User: Which surface of the DUF2188 domain-containing protein from Enterobacterales does this antibody Fv cover?

Target: MAKPLKKFTVVLNTDRGYYDFQVKAKDHHDAQIAAKENFGHGECDDEDWNASTAVVIVGWPEIWMGD

Starting Fv: VH: QVQLVQSGAEVKKPGASVKVSCKASGYTFTHFKLNWMRQAPGQGLEWMGWIKEYKSKPTYADKFQGRVTFTLDTSISTAYMELSRLRSDDTAVYYCARLGPYSSGPNKSYWGQGTLVTVSS VL: DVVMTQSPLSLPVTLGQPASISCRSSQSVQYSEYVNYLHWYLQKPGQSPQLLIYLNDNRLSGVPDRFSGSGSGTDFTLKISRVEAEDVGVYYCMQSLKPPYTFGQGTKLEIK

Expert: It covers a strand around Y19 to K24, a helical stretch from D30 to E43, and an acidic loop bearing D45 and E47. Antibody residues always carry VH or VL here, and unlabelled residues are the target's. Numbering is sequential along each chain. Every structure and binding effect described is computed rather than measured.

User: In the first round, is VH W50K/K57G with VL E33D/D57Q predicted to improve binding? VH W50 rests on D45, VH K57 has no lasting contact, VL E33 sits near the like-charged D30, and VL D57 forms a salt bridge with K24.

Expert: No, the prediction is roughly neutral, so the starting Fv remains the current lead. VH K50 pairs with D45 and VL D33 avoids D30, but VL Q57 trades its salt bridge for a hydrogen bond to K24. Gains and losses may cancel.

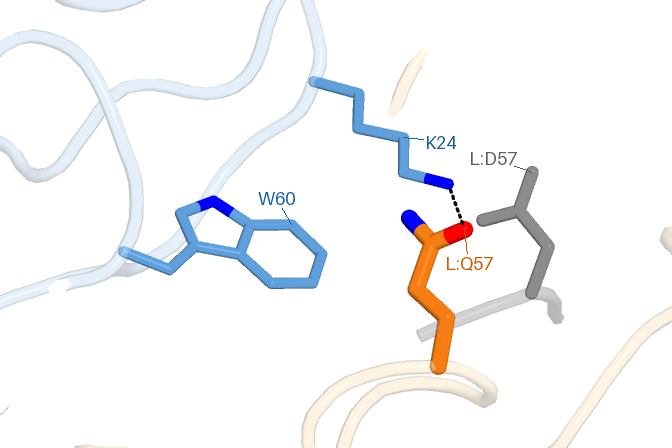
VL D57Q beside target K24 and W60, with the old side chain gray, the new one orange and target residues blue. In every panel, a dashed line is a polar contact in that particular model; the text counts only contacts that most of the models share.

User: VH H31 hydrogen-bonds to Y19 and the backbone of R16. Would VH H31W be expected to mature affinity?

Expert: No, predicted affinity stays flat, and the mutation is set aside. The tryptophan lies against R16 and W49, apparently a fair exchange for the hydrogen bonds.

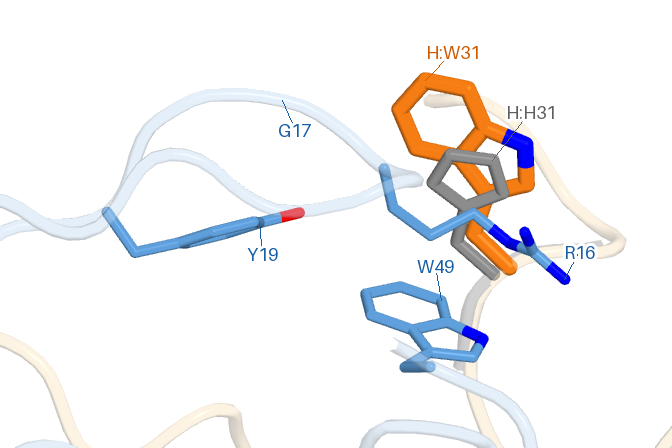
VH H31W near target R16, Y19 and W49, with the old binder laid onto the new pose.

User: VH S104 hydrogen-bonds to D20 through both backbone and side chain. Does VH S104P give the target a stronger predicted partner than the current lead?

Expert: No, a weaker one is predicted, and it is dropped. No reliable pose emerges. Proline lacks an amide hydrogen and constrains the backbone, which probably spoils the pairing of CDR-H3 with the target strand.

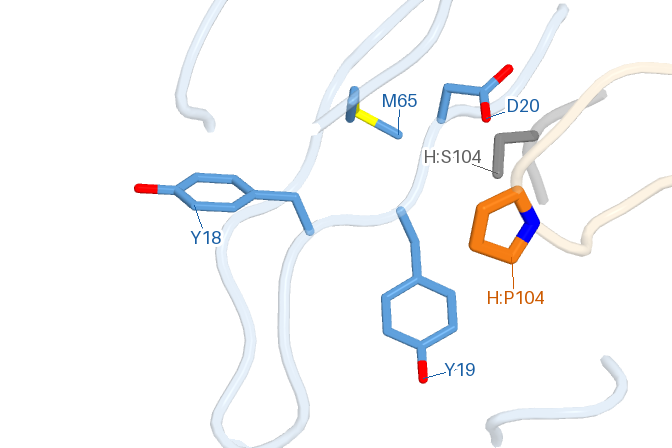
VH S104P beside target Y18, Y19, D20 and M65.

User: VL Y31 lies against E37 and H41. Does VL Y31N, together with VH S104E at that D20 contact, damage the modelled interface?

Expert: Yes, binding is expected to suffer, so neither is kept. The variant cannot be placed with confidence. Glutamate could repel D20, and asparagine could give up packing on the helix, but the effects cannot be separated.

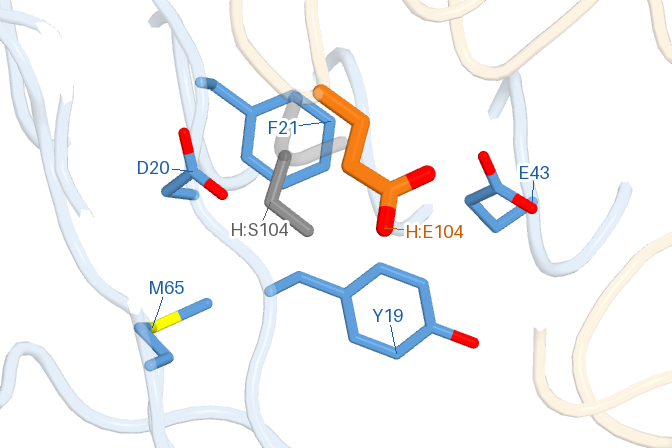
VH S104E near target Y19, D20 and F21, with the variant laid onto the earlier design's pose.

User: Is predicted binding impaired by VL D57E, which lengthens the acid bridging to K24?

Expert: No, it is predicted to be preserved, and the current lead stays. The glutamate touches K24 without the salt bridge or backbone hydrogen bond. Like the earlier glutamine, it suggests that this bridge is dispensable.

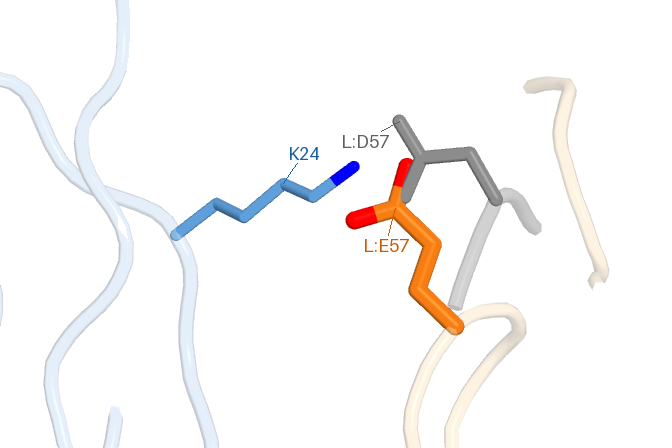
VL D57E beside target K24.

User: Does VH H31W with VL Y31L improve computed binding? The histidine bonds to R16 and Y19, while the tyrosine covers E37 and H41.

Expert: Yes, predicted binding improves, and this becomes the current lead. VH W31 leans on R16 and makes a backbone-to-backbone hydrogen bond with D45. VL L31 still covers E37 and H41, while VH K52 loses its bridge to E47. Since the tryptophan alone is neutral, the benefit probably comes from the leucine or the combination.

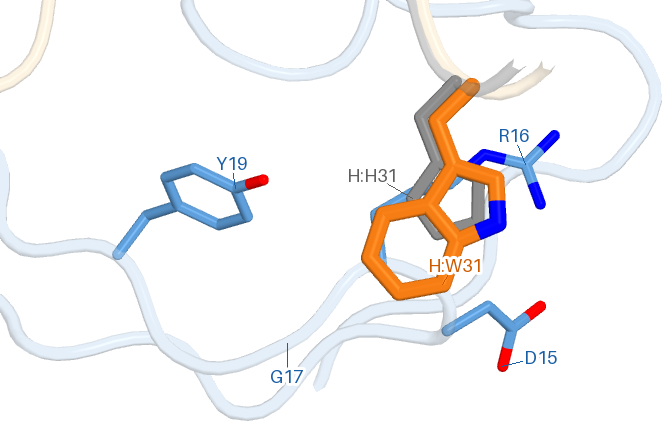
VH H31W near target D15, R16 and Y19, with the old binder laid onto the new pose.

User: Now VH K33 contacts E43, VH S103 meets Y19 and F21, and VL Y34 nestles among L5, K24, A25 and A34 while hydrogen-bonding to D30. Would VH K33V/S103N with VL Y34R count as affinity-maturing in the predictions?

Expert: No, it erodes predicted affinity and is discarded. The pose shifts, VH V33 lacks the lysine's backbone bond to E43, and VH N103 only grazes the strand. VL R34 forms salt bridges with D30 and E37 but leaves L5, K24 and A25. The new charge pairs seemingly fail to repay the lost fit.

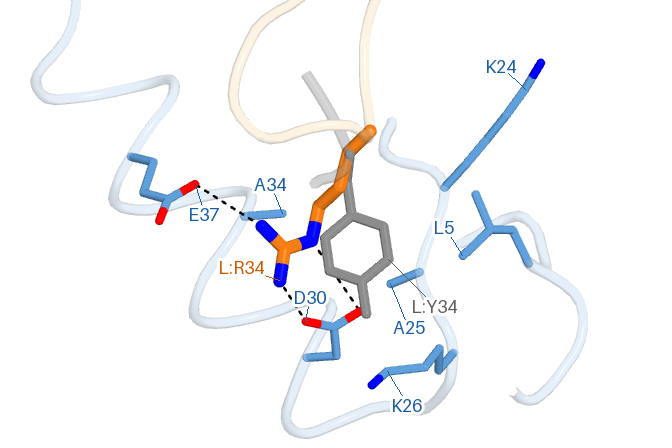
VL Y34R among target L5, K24, A25, D30, A34 and E37.

User: VH F32 touches C44, VH L99 touches E43, and VL Y34 fills its niche by D30. Does VH F32H/L99V with VL Y34P make a stronger modelled partner?

Expert: No, a weaker one by prediction, so the current lead stands. Both mutated VH positions disengage, neighbouring hydrogen bonds to E43 vanish, and VL P34 reaches only L5 and K24. Thinner contact at either site could be responsible.

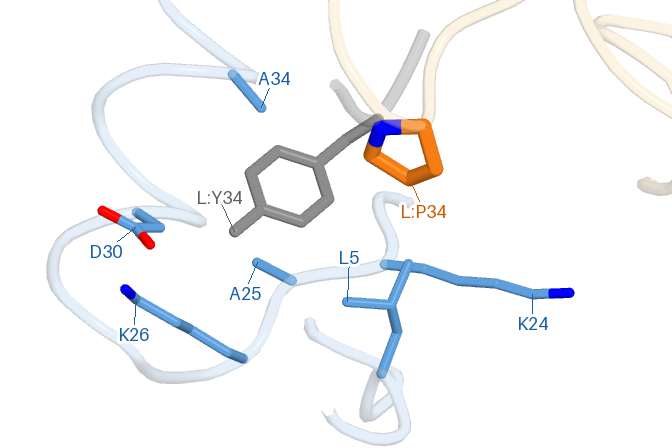
VL Y34P among target L5, K24, A25, D30 and A34.

User: Does VH S104F with VL Y34D/Y101H damage the predicted interface? The original residues hydrogen-bond to D20, D30 and E43, respectively.

Expert: Yes, computed binding suffers severely, and the set is rejected. With no dependable pose, the reasons are guesses: phenylalanine may crowd the strand, and aspartate would put a negative charge near D30 while removing the ring's packing.

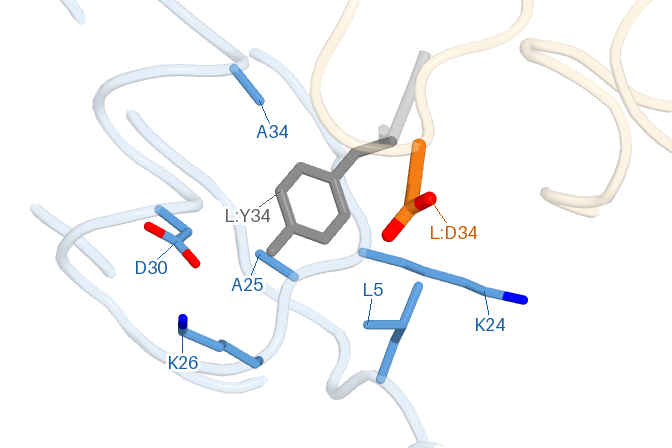
VL Y34D among target L5, K24, A25, D30 and A34.

User: VH S103 and VH S104 run along Y19 to Q22, while VL N58 just brushes Q22 and W60. Is modelled binding impaired by VH S103K/S104Y with VL N58S?

Expert: Yes, it is predicted to be greatly impaired, and nothing carries forward. Again the pose is uncertain. A plausible cause is that large side chains cannot fit where CDR-H3 approaches the strand so closely.

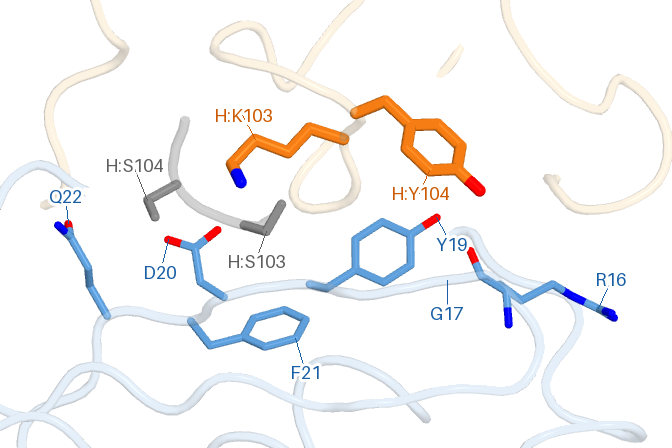
VH S103K/S104Y near target Y19, D20, F21 and Q22, with the variant laid onto the earlier design's pose.

User: Does VL Y34H alone improve predicted binding? It replaces the tyrosine that spans L5, K24, A25, D30 and A34.

Expert: No, it makes predicted binding worse, so tyrosine stays. Histidine keeps L5 and K24 and bonds to the K24 backbone, but loses A25, D30 and A34. This round isolates the position, suggesting that tyrosine's reach and hydroxyl suit the niche better than a smaller ring.

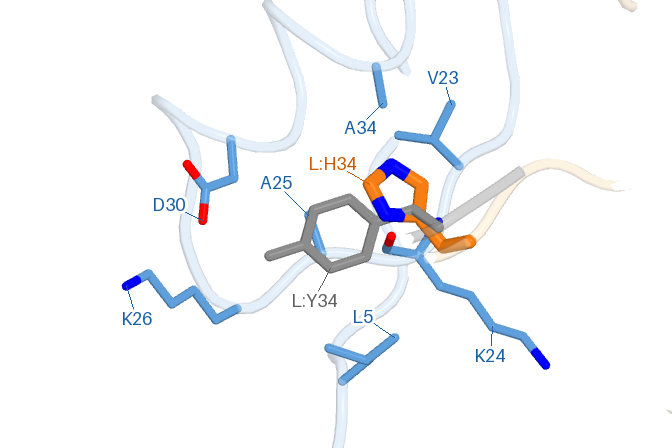
VL Y34H among target L5, K24, A25, D30 and A34.

User: VH G100 skims E43, VL N58 skims Q22 and W60, and the VL L97 backbone bonds to H41. Would VH G100K with VL N58S/L97N be expected to mature affinity?

Expert: No, predicted affinity erodes sharply, and the current lead is unchanged. There is no trustworthy pose to explain it. Lysine may not fit where glycine sits, although either VL mutation could contribute.

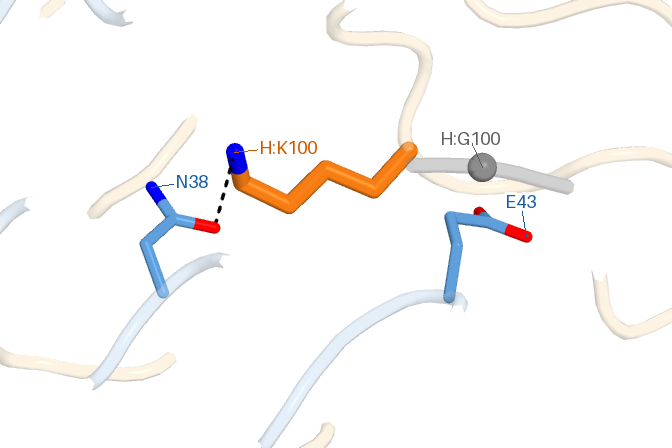
VH G100K beside target N38 and E43.

User: VL V35 rests on A34. Does VL V35I give the target a stronger computed partner?

Expert: Yes, a stronger partner is predicted, and it becomes the current lead. Isoleucine keeps A34 and also reaches N38, so its extra carbon probably fills space against the helix. Contacts also rearrange elsewhere, with VH K33 leaving E43 for a salt bridge to D45.

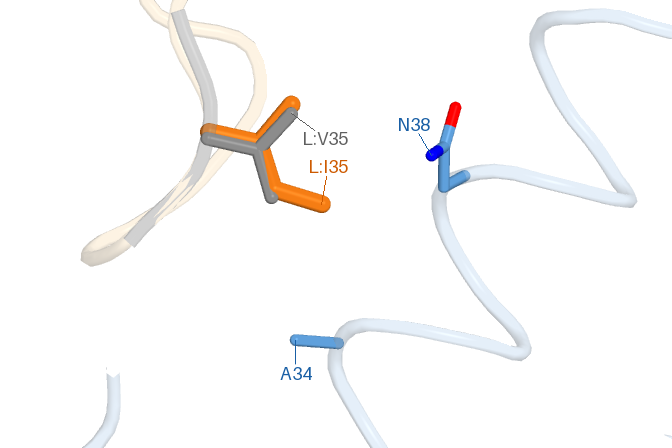
VL V35I beside target A34 and N38.

User: Here VH Y54 lies on E47, the VH G105 backbone bonds to D20, and VL L97 touches H41. Does VH Y54R/G105S with VL L97V damage the modelled interface?

Expert: No, binding is expected to benefit, and all three join the current lead. VH R54 has no stable contact, VH S105 only grazes D20, I63 and M65, and the VL V97 backbone bonds to H41. Those contacts explain little. The gain may be indirect, as VH S104 and VH K33 add hydrogen bonds to the backbones of D20 and G42, respectively.

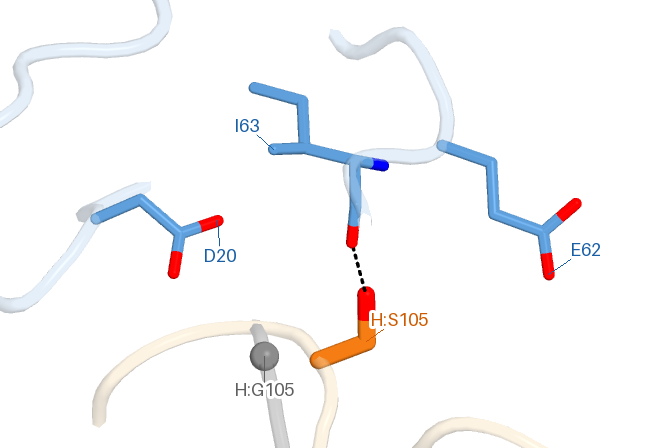
VH G105S near target D20, E62 and I63.

User: Is predicted binding impaired by VH F32H/S104A/P106Y with VL N58L? VH F32 now touches Y19, VH S104 bonds to D20, VH P106 has no regular partner, and VL N58 meets W60.

Expert: Not at all; it is predicted to be enhanced, making this the current lead. VH H32 hydrogen-bonds to E43, VH Y106 settles against Y19, and VL L58 covers Q22 and W60. VH A104 keeps the backbone pairing with D20, while VH S105 now bonds to that acid. No single mutation can take the credit, but small size appears to matter more than a hydroxyl at VH 104.

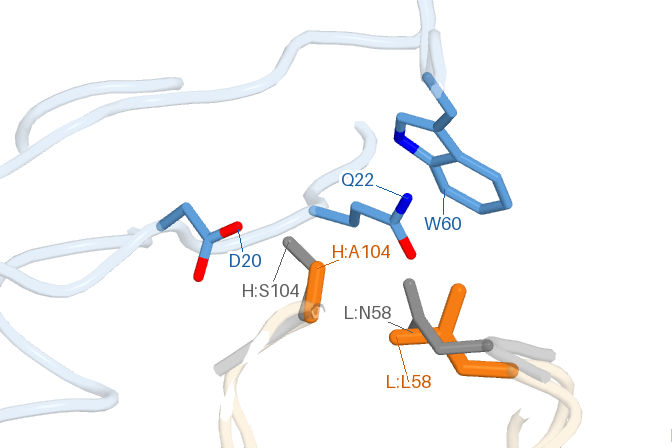
VH S104A and VL N58L beside target D20, Q22 and W60.

User: Does VL L58Y improve computed binding at that contact with Q22 and W60?

Expert: No, the prediction is roughly neutral, so leucine stays. Tyrosine covers the same residues and adds a hydrogen bond to the Q22 backbone, which may merely replace one with water.

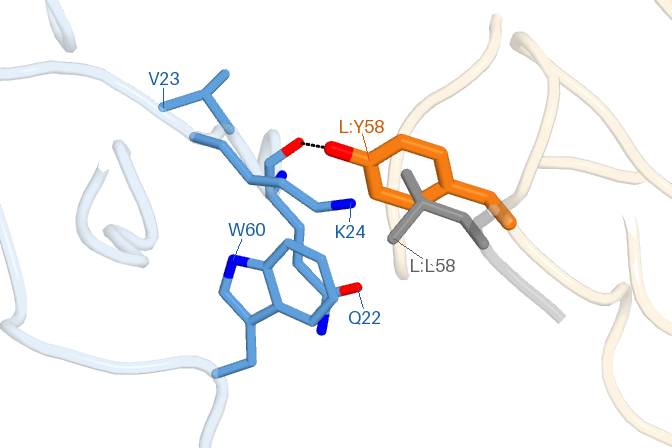
VL L58Y near target Q22, V23, K24 and W60.

User: Which design comes out best overall?

Expert: The one carrying VH H31W/F32H/Y54R/S104A/G105S/P106Y and VL Y31L/V35I/N58L/L97V. It is predicted to bind far better than the starting Fv, with a confidently modelled interface.

Its sequence: VH: QVQLVQSGAEVKKPGASVKVSCKASGYTFTWHKLNWMRQAPGQGLEWMGWIKERKSKPTYADKFQGRVTFTLDTSISTAYMELSRLRSDDTAVYYCARLGPYSASYNKSYWGQGTLVTVSS VL: DVVMTQSPLSLPVTLGQPASISCRSSQSVQLSEYINYLHWYLQKPGQSPQLLIYLNDLRLSGVPDRFSGSGSGTDFTLKISRVEAEDVGVYYCMQSVKPPYTFGQGTKLEIK

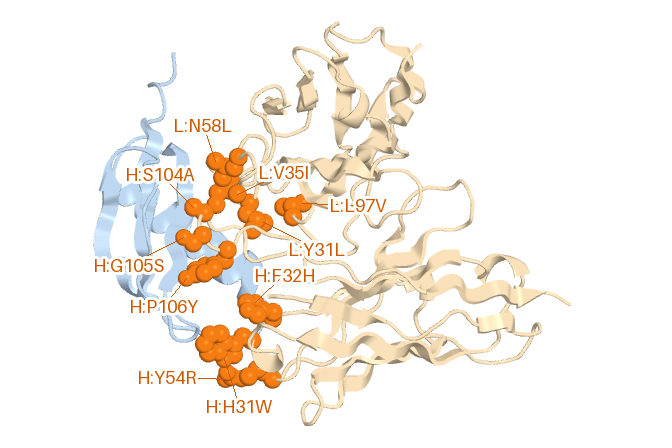
The whole final complex, with the target pale blue, the binder pale orange and side chains that differ from the start as orange spheres.

User: What does this target want from a binder?

Expert: Along the strand, the predictions favor small residues at VH 103 to 105, especially alanine or serine at VH 104, whose backbone pairs with D20. The best design flanks these with VH Y106 on Y19 and VL L58 on Q22 and W60, where tyrosine serves about equally well.

On the helical face, they favor tyrosine at VL 34 to reach D30 and isoleucine at VL 35 against A34 and N38. Leucine at VL 31, over E37 and H41, is favored in company with VH W31. Lysines at VH 33 and VH 52 meet the acidic loop, though their individual worth is untested, while the salt bridge from VL 57 looks optional.

The predictions argue most directly against proline at VH 104 and histidine at VL 34. Judging from combined mutations only, they also disfavor bulky or acidic residues at VH 104, larger ones at VH 100 or VH 103, and charged residues or proline in place of VL Y34.